Engineer: The target is a sigma factor-like helix-turn-helix DNA-binding protein from Nocardia, or possibly one domain of it.

Target sequence: MIKRQLAEVLTGLTDREARVIALRFGLDGADPKTLDEIGKTYGFSRERARQIEAKGMAKLRRPGRVKALEGLLG

Starting minibinder, 89 residues: PSDEEIEEYLEDTYYIGKIIVGQVKKLKRGEKIKVSEESLKRAGRGFLKLAKRAIRVARKLLKRKPGSKLIKKYIKLFKKFYEIIKKAV

A model of the two together, with the target as the first chain:
Amino acid sequence: MIKRQLAEVLTGLTDREARVIALRFGLDGADPKTLDEIGKTYGFSRERARQIEAKGMAKLRRPGRVKALEGLLG
Amino acid sequence: PSDEEIEEYLEDTYYIGKIIVGQVKKLKRGEKIKVSEESLKRAGRGFLKLAKRAIRVARKLLKRKPGSKLIKKYIKLFKKFYEIIKKAV
């Protein structure tokens, strides 16, 4: 199971948001999944999976959170 | 998927890559990280697969938008993230 370990890498997200994003982007080491596949896995719609991903990604996109890293990577 | 959906996918992939690279650099500097080294390396290995897919998708989109500086920037960033992470996992 994709647990608190991945949630800690994706700091600031709920467990559900972290799980959806981890599957979407292959962060558990497996191939990335489609939103439809994620929805089927957890028993919710593709649209619900999309909404959960969007909510988690909005949290990750906050400028102050990644600004220092952008400077290092260029 | 529409061009806009593809661009969102590339942007999301970029932010995921930044987080992973940030944690990899902390580990390399000997700083404490909140996750196990194994979990970070597992996420990194998954990202290597994701980065290859994202570059392939971005190149297809670039053929439809050959003047897009944004897409060219994403390709360069994903290649850079790939090399940093590959050395750490």
């Amino acid at each position: 199971m994709i647990k608190r370990q991945l949630a800690e890498v994706l700091t600031g997200l709920t467990d559900r948001e972290a799980r959806v994003i981890a599957l979407r982007f292959g962060l558990d080491g497996a191939d990335p999944k489609t939103l439809d596949e994620i929805g089927k896995t957890y028993g919710f719609s593709r649209e619900r999976a999309r909404q959960i991903e969007a909510k988690g990604m909005a949290k990750l996109r906050r400028p102050g959170r990644v600004k220092a890293l952008e400077g290092l990577l260029g | 998927p529409s061009d806009e959906e593809i661009e969102e996918y590339l942007e999301d992939t970029y932010y995921i890559g930044k987080i992973i690279v940030g944690q990899v650099k902390k580990l390399k500097r000997g700083e404490k990280i909140k996750v196990s080294e194994e979990s970070l390396k597992r996420a990194g290995r998954g990202f290597l697969k994701l980065a290859k897919r994202a570059i392939r998708v971005a190149r297809k989109l670039l053929k439809r938008k050959p003047g897009s500086k944004l897409i060219k920037k994403y390709i360069k960033l994903f290649k850079k993230f790939y090399e940093i992470i590959k050395k750490a996992v």

Where does the binder sit?

Analyst: On a largely helical surface that includes the target's hydrophobic F25, L27, M57 and L60, with charged residues nearby. Every structure and effect discussed here comes from a computed model of the interface, not from measurement. Each trial alters the parent, meaning the best design so far.

Engineer: Binder loop residue V35 rests against target Q5, E8 and V9. If V35A were built, would it beat the starting design?

Analyst: Most likely, yes, so it becomes the parent. Alanine keeps E8 and V9 but leaves Q5, and the pose shifts. The smaller side chain may let the binder settle differently.

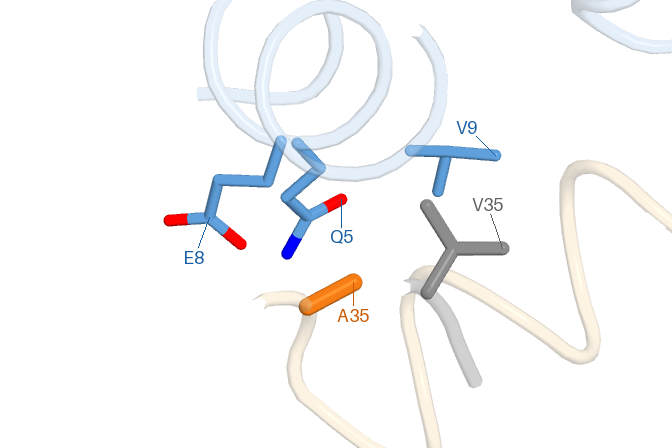
V35A beside target Q5, E8 and V9, with the old side chain gray, the new one orange and target residues blue. These views use one predicted model apiece and draw its polar contacts as dashes; some don't hold up in repeat predictions, and the text doesn't count them.

Engineer: Binder E5 has no steady contact, while R42 hydrogen-bonds to target Q5. Binder D12 touches target F25 and M57, lies near the like-charged E53 and salt-bridges R61. Would E5V/D12L/R42Q make the complex more or less stable?

Analyst: Far less stable, by prediction, so the parent stays. The model cannot place this binder reliably. Losing the salt bridge may matter, but no single change can be blamed.

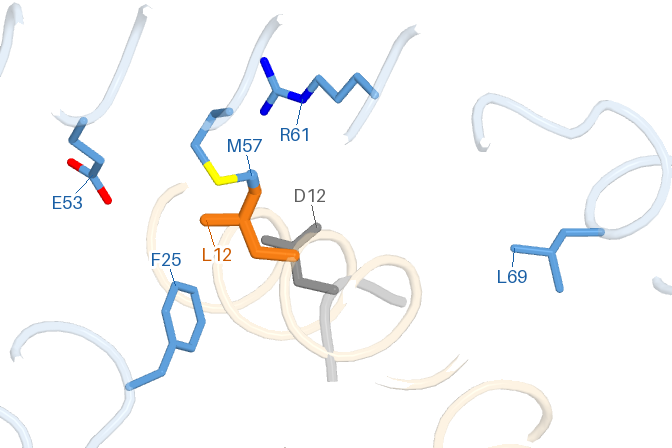
D12L with target F25, E53, M57 and R61.

Engineer: K18, on binder helix 1, has no lasting contact. Does K18F tend to improve or spoil binding?

Analyst: It is predicted to improve it, and is kept. The ring lies against target R65 and A68, while binder E11 and Y14 gain contacts with target L69. Phenylalanine probably extends the helix's packing face.

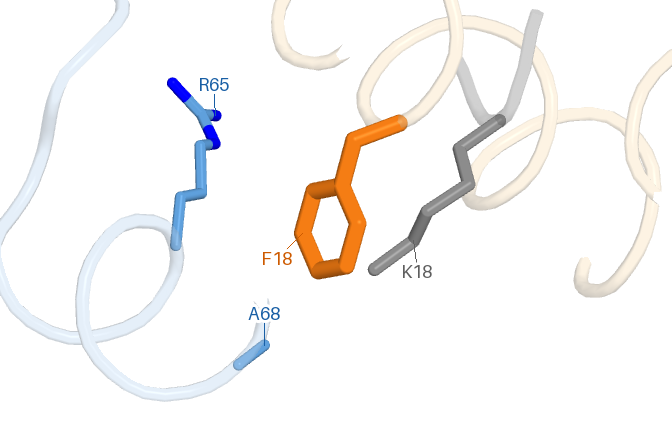
K18F with target R65 and A68.

Engineer: Binder I16 touches target F25 and L27, S39 meets target Q5 and hydrogen-bonds to E8, and A43 touches target V9. Which way does binding move with I16V/S39R/A43M?

Analyst: Sharply downward in the model, so all are dropped. Valine keeps both partners, arginine pairs with target D28, and methionine reaches target L6, V9, L10 and L27. Binder R42 loses its hydrogen bond. The larger residues may displace helix 2, though the effects cannot be separated.

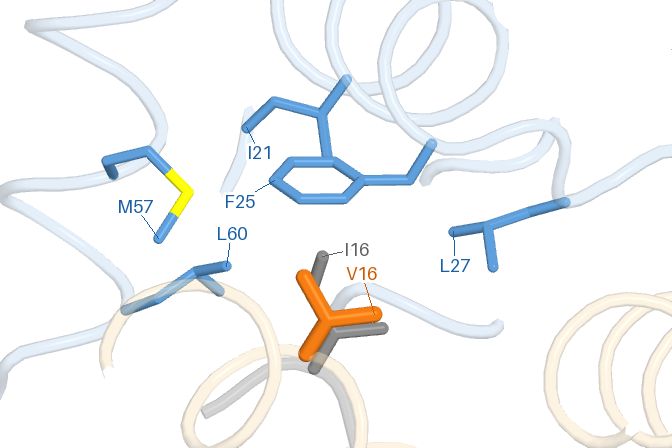
I16V with target F25, L27 and M57.

Engineer: Binder Y14 leans on target L69 and hydrogen-bonds to the R65 and L69 backbone. Would Y14F outdo the parent?

Analyst: Probably not; they are predicted to be even, and the parent stands. Phenylalanine gives up the hydrogen bonds and touches target L69 and L72, perhaps a fair exchange.

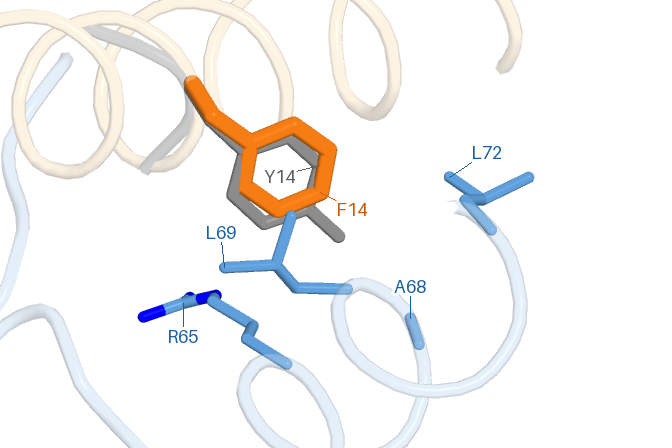
Y14F with target R65, L69 and L72.

Engineer: F47, on binder helix 2, only grazes target L27. Would the complex be more or less stable with F47W?

Analyst: Less stable, as modelled, so F47 stays. Tryptophan still just grazes L27. Contacts shift elsewhere, with gains at target R61 and E8 and losses at R65, L69 and L73, suggesting that the bulk disturbs the fit.

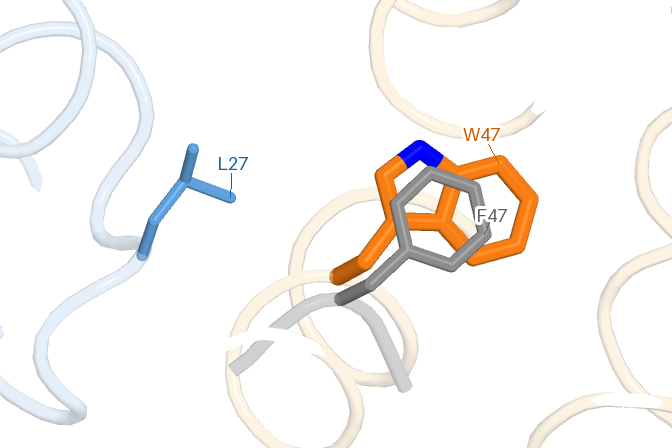
F47W with target L27.

Engineer: Binder Y14 still has its backbone bonds, Y15 touches target R61, R65, V66 and L69, and R42 bonds to target Q5. Does Y14F/Y15F/R42F help or harm binding?

Analyst: It is expected to help, and all three carry forward. F14 touches target L69 and L72, F15 adds target L60, and F42 meets target I2, L6 and D28. Binder E11 gains a salt bridge to target R61. Since Y14F alone is neutral, the gain probably involves nonpolar packing at 15 or 42.

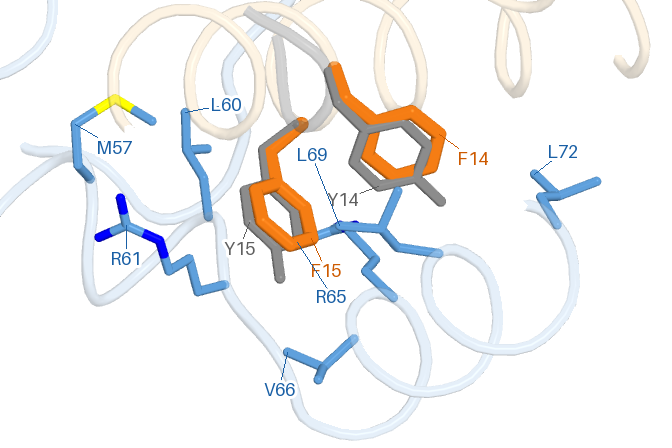
Y15F and Y14F with target L60, R61, R65, L69 and L72.

Engineer: Binder Q23 and K73 hydrogen-bond to the target backbone at V9 and L73 respectively, and A43 touches target V9. In which direction does Q23H/A43V/K73M take binding?

Analyst: Steeply downward, by prediction, so the parent remains. Histidine keeps its bond and valine adds target L6, but methionine cannot donate lysine's hydrogen bond and scarcely reaches L73. Binder E11's salt bridge also goes. Those polar losses may contribute.

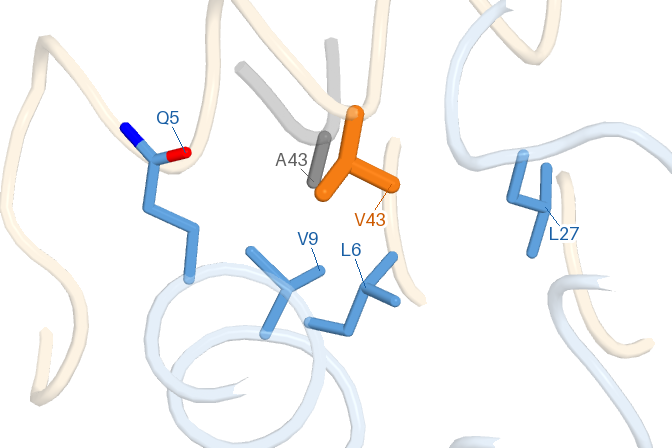
A43V with target Q5, L6, V9 and L27.

Engineer: Would A43V alone, at that contact with target V9, beat the parent?

Analyst: Probably not; the computed result is a tie, so A43 stays. Valine gains target L6 as binder F42 loses it. Evidently valine alone does not explain the previous drop.

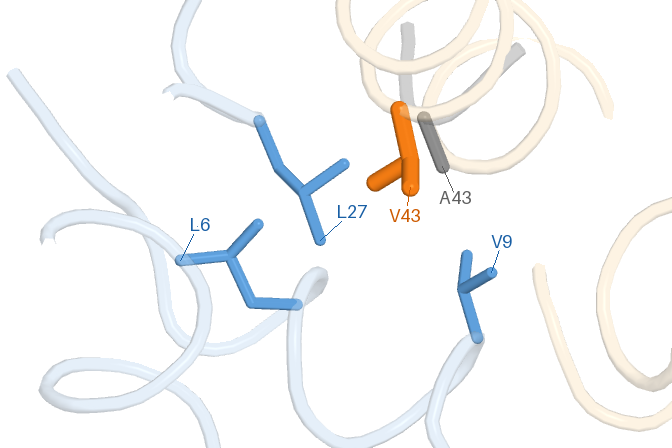
A43V with target L6, V9 and L27.

Engineer: K52, on binder helix 2, has no regular target partner. What would K52E do to the complex's stability?

Analyst: It is predicted to be about equally stable, and is not adopted. Glutamate finds no partner either, which probably explains why reversing the charge matters little.

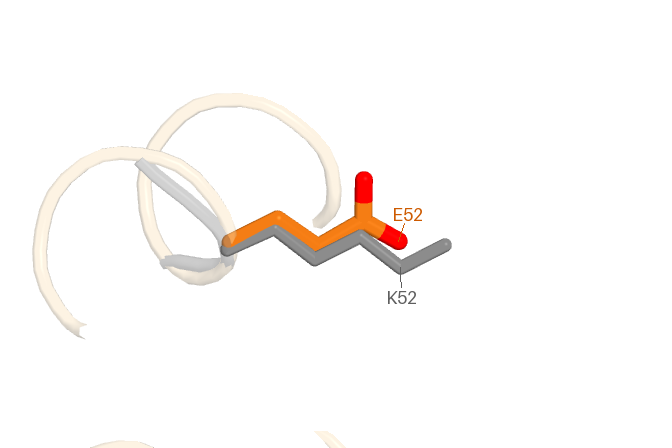
K52E, with no target residue close enough to draw.

Engineer: Binder T13 brushes target F25, I19 touches target L10 and R65, and S39 meets target Q5 and hydrogen-bonds to E8. Does T13V/I19V/S39D improve or spoil binding?

Analyst: It improves predicted binding and becomes the parent. V13 packs against target F25, V19 keeps both partners, and binder Q23 now bonds to the target's E8 backbone. D39 touches target Q5 but sits near the like-charged E8. Replacing threonine's hydroxyl with a methyl plausibly suits F25, though no change is isolated.

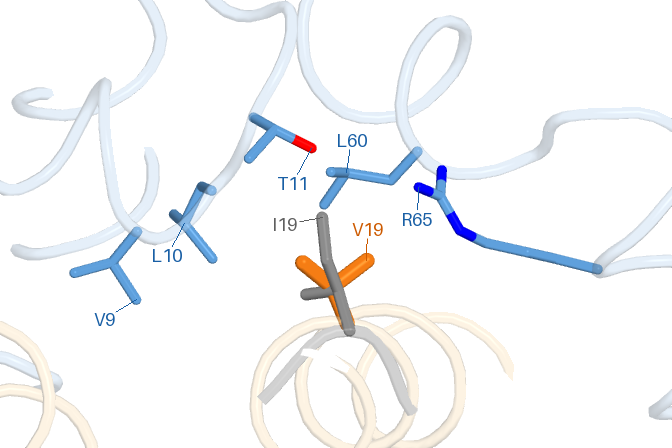
I19V with target V9, L10, L60 and R65.

Engineer: Given that backbone bond from binder Q23, which way does Q23H move binding?

Analyst: Downward in the model, so glutamine stays. Histidine touches target V9 and bonds to its backbone instead. The more flexible glutamine may fit this spot better.

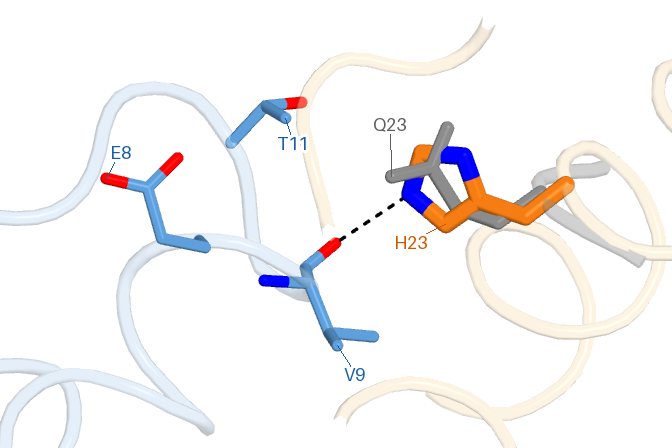
Q23H with target E8, V9 and T11.

Engineer: L77, on binder helix 3, touches target L72, while binder K52 and F81 lack steady contacts. Would K52E/L77A/F81Y surpass the parent?

Analyst: Probably not; it is predicted to fall short and is discarded. Alanine hardly reaches L72, the other two remain unengaged, and binder F15 loses target L60. Thinner hydrophobic packing may be responsible.

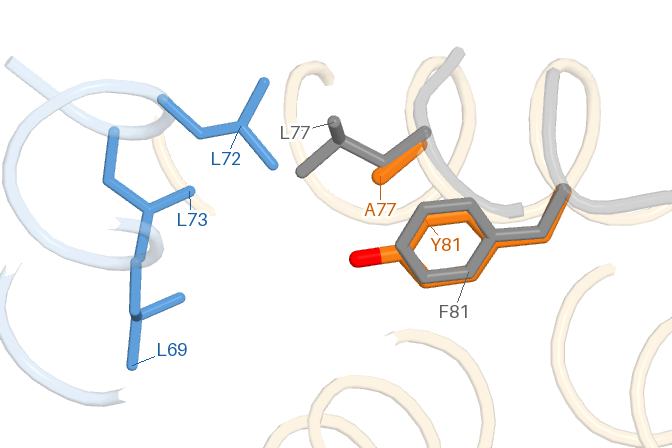
L77A and F81Y with target L69, L72 and L73.

Engineer: Binder Y9 touches target F25, E11 pairs with target R61 and touches L69, and L70 meets target L73. Would Y9I/E11S/L70F leave the complex more or less stable?

Analyst: Less stable, as computed, so none is kept. Isoleucine loses F25, serine offers R61 only a hydrogen bond, and phenylalanine retains L73. Losing either the aromatic contact or the charge pair could account for it.

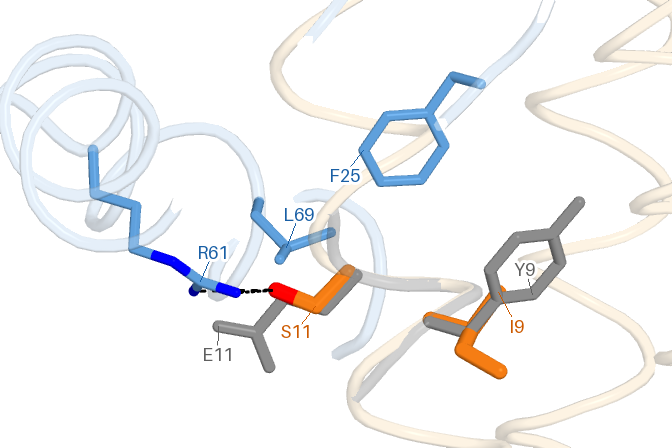
E11S and Y9I with target F25, R61 and L69.

Engineer: Binder F81 has no steady target contact. Does F81Y alone help or hurt?

Analyst: It hurts predicted binding, so F81 stays. Tyrosine has no steady contact either, so the interface contacts offer no explanation.

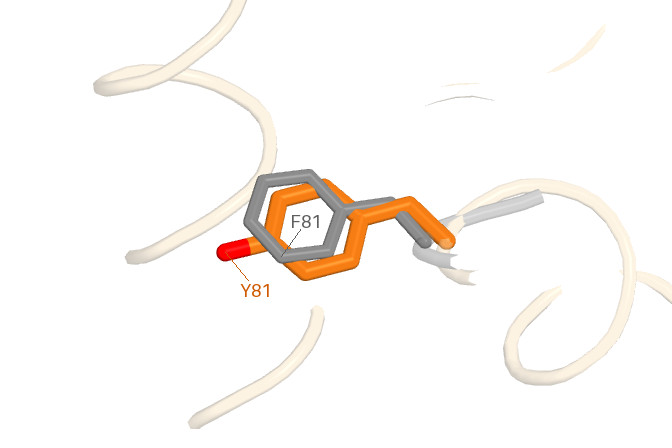
F81Y, with no target residue close enough to draw.

Engineer: And the direction for L77A alone, shortening the leucine that meets target L72?

Analyst: Downward, by prediction, and leucine is retained. Alanine still touches L72 here, but probably buries less hydrophobic surface.

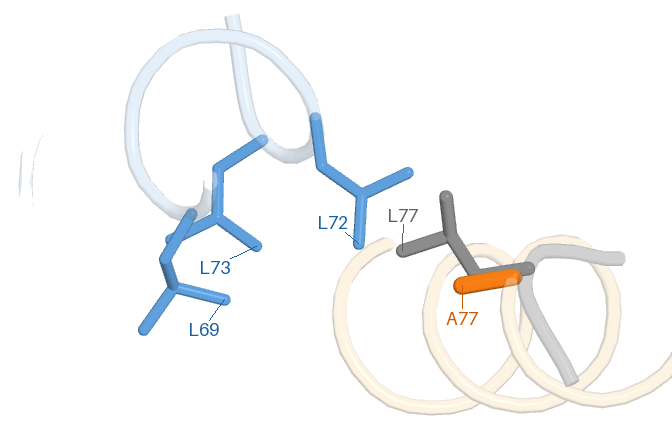
L77A with target L69, L72 and L73.

Engineer: L40, on binder helix 2, skims target V9. If built, would L40Y bind better than the parent?

Analyst: Probably not; it is expected to be weaker and is set aside. Tyrosine packs against V9, but binder Q23 loses its bond to target E8. The larger ring may push that region apart.

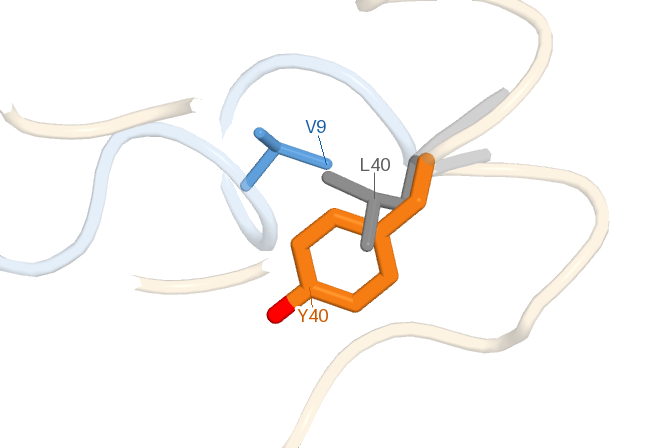
L40Y with target V9.

Engineer: Binder F14 touches target L69 and L72, F15 contacts target L60, R61, R65, V66 and L69, and K34 grazes target E8. Would F14T/F15L/K34E make a more or less stable complex?

Analyst: Less stable in the model, so the parent holds. Threonine has no steady contact, leucine meets only target M57 and R61, and glutamate touches target T11. Losing the two rings is the likeliest cause, though K34E is not ruled out.

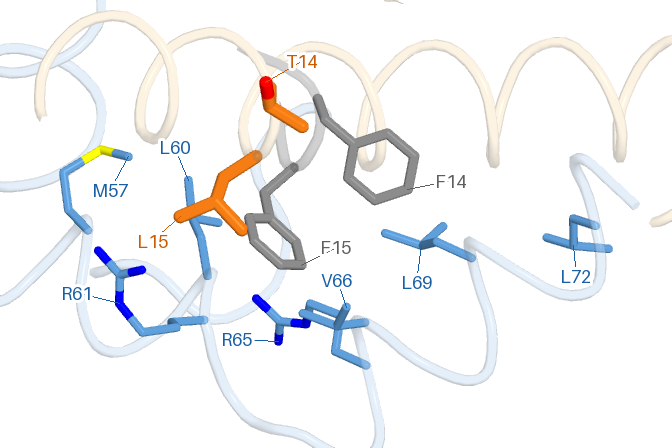
F15L and F14T with target M57, L60, R61, L69 and L72.

Engineer: Which design is best overall?

Analyst: The one carrying T13V/Y14F/Y15F/K18F/I19V/V35A/S39D/R42F. It is predicted to bind far better than the start, with a confidently modelled interface.

Final sequence: PSDEEIEEYLEDVFFIGFVIVGQVKKLKRGEKIKASEEDLKFAGRGFLKLAKRAIRVARKLLKRKPGSKLIKKYIKLFKKFYEIIKKAV

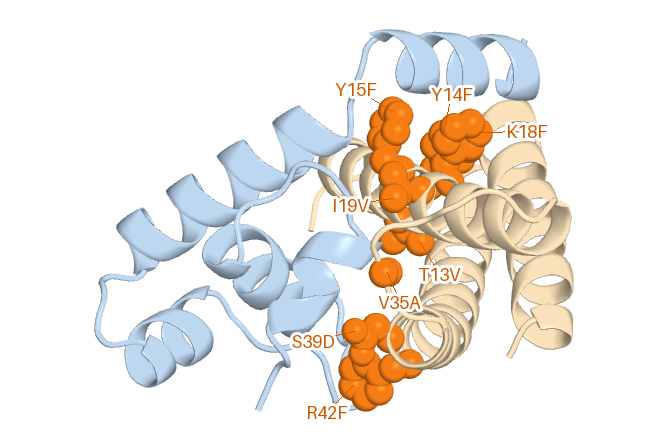
The final complex, with the target pale blue, the binder pale orange and side chains that differ from the start as orange spheres.

Engineer: What does this target want from a binder?

Analyst: The predictions favor a hydrophobic face on helix 1. Binder Y9, V13 and I16 cover target F25, while the rings of F14, F15 and F18 lie along the target from L60 to L72. Acidic binder residues E11 and D12 pair with target R61, and binder Q23 and K73 donate hydrogen bonds to the target backbone. Elsewhere on the binder, the models prefer a small alanine at 35, leucine at 77 and phenylalanine at 81.

They disfavor larger rings at 40 and 47, histidine at 23, and combinations that strip away helix 1's aromatic contacts or salt bridges. A side chain that reaches more of the target can still lower predicted binding when contacts elsewhere are lost.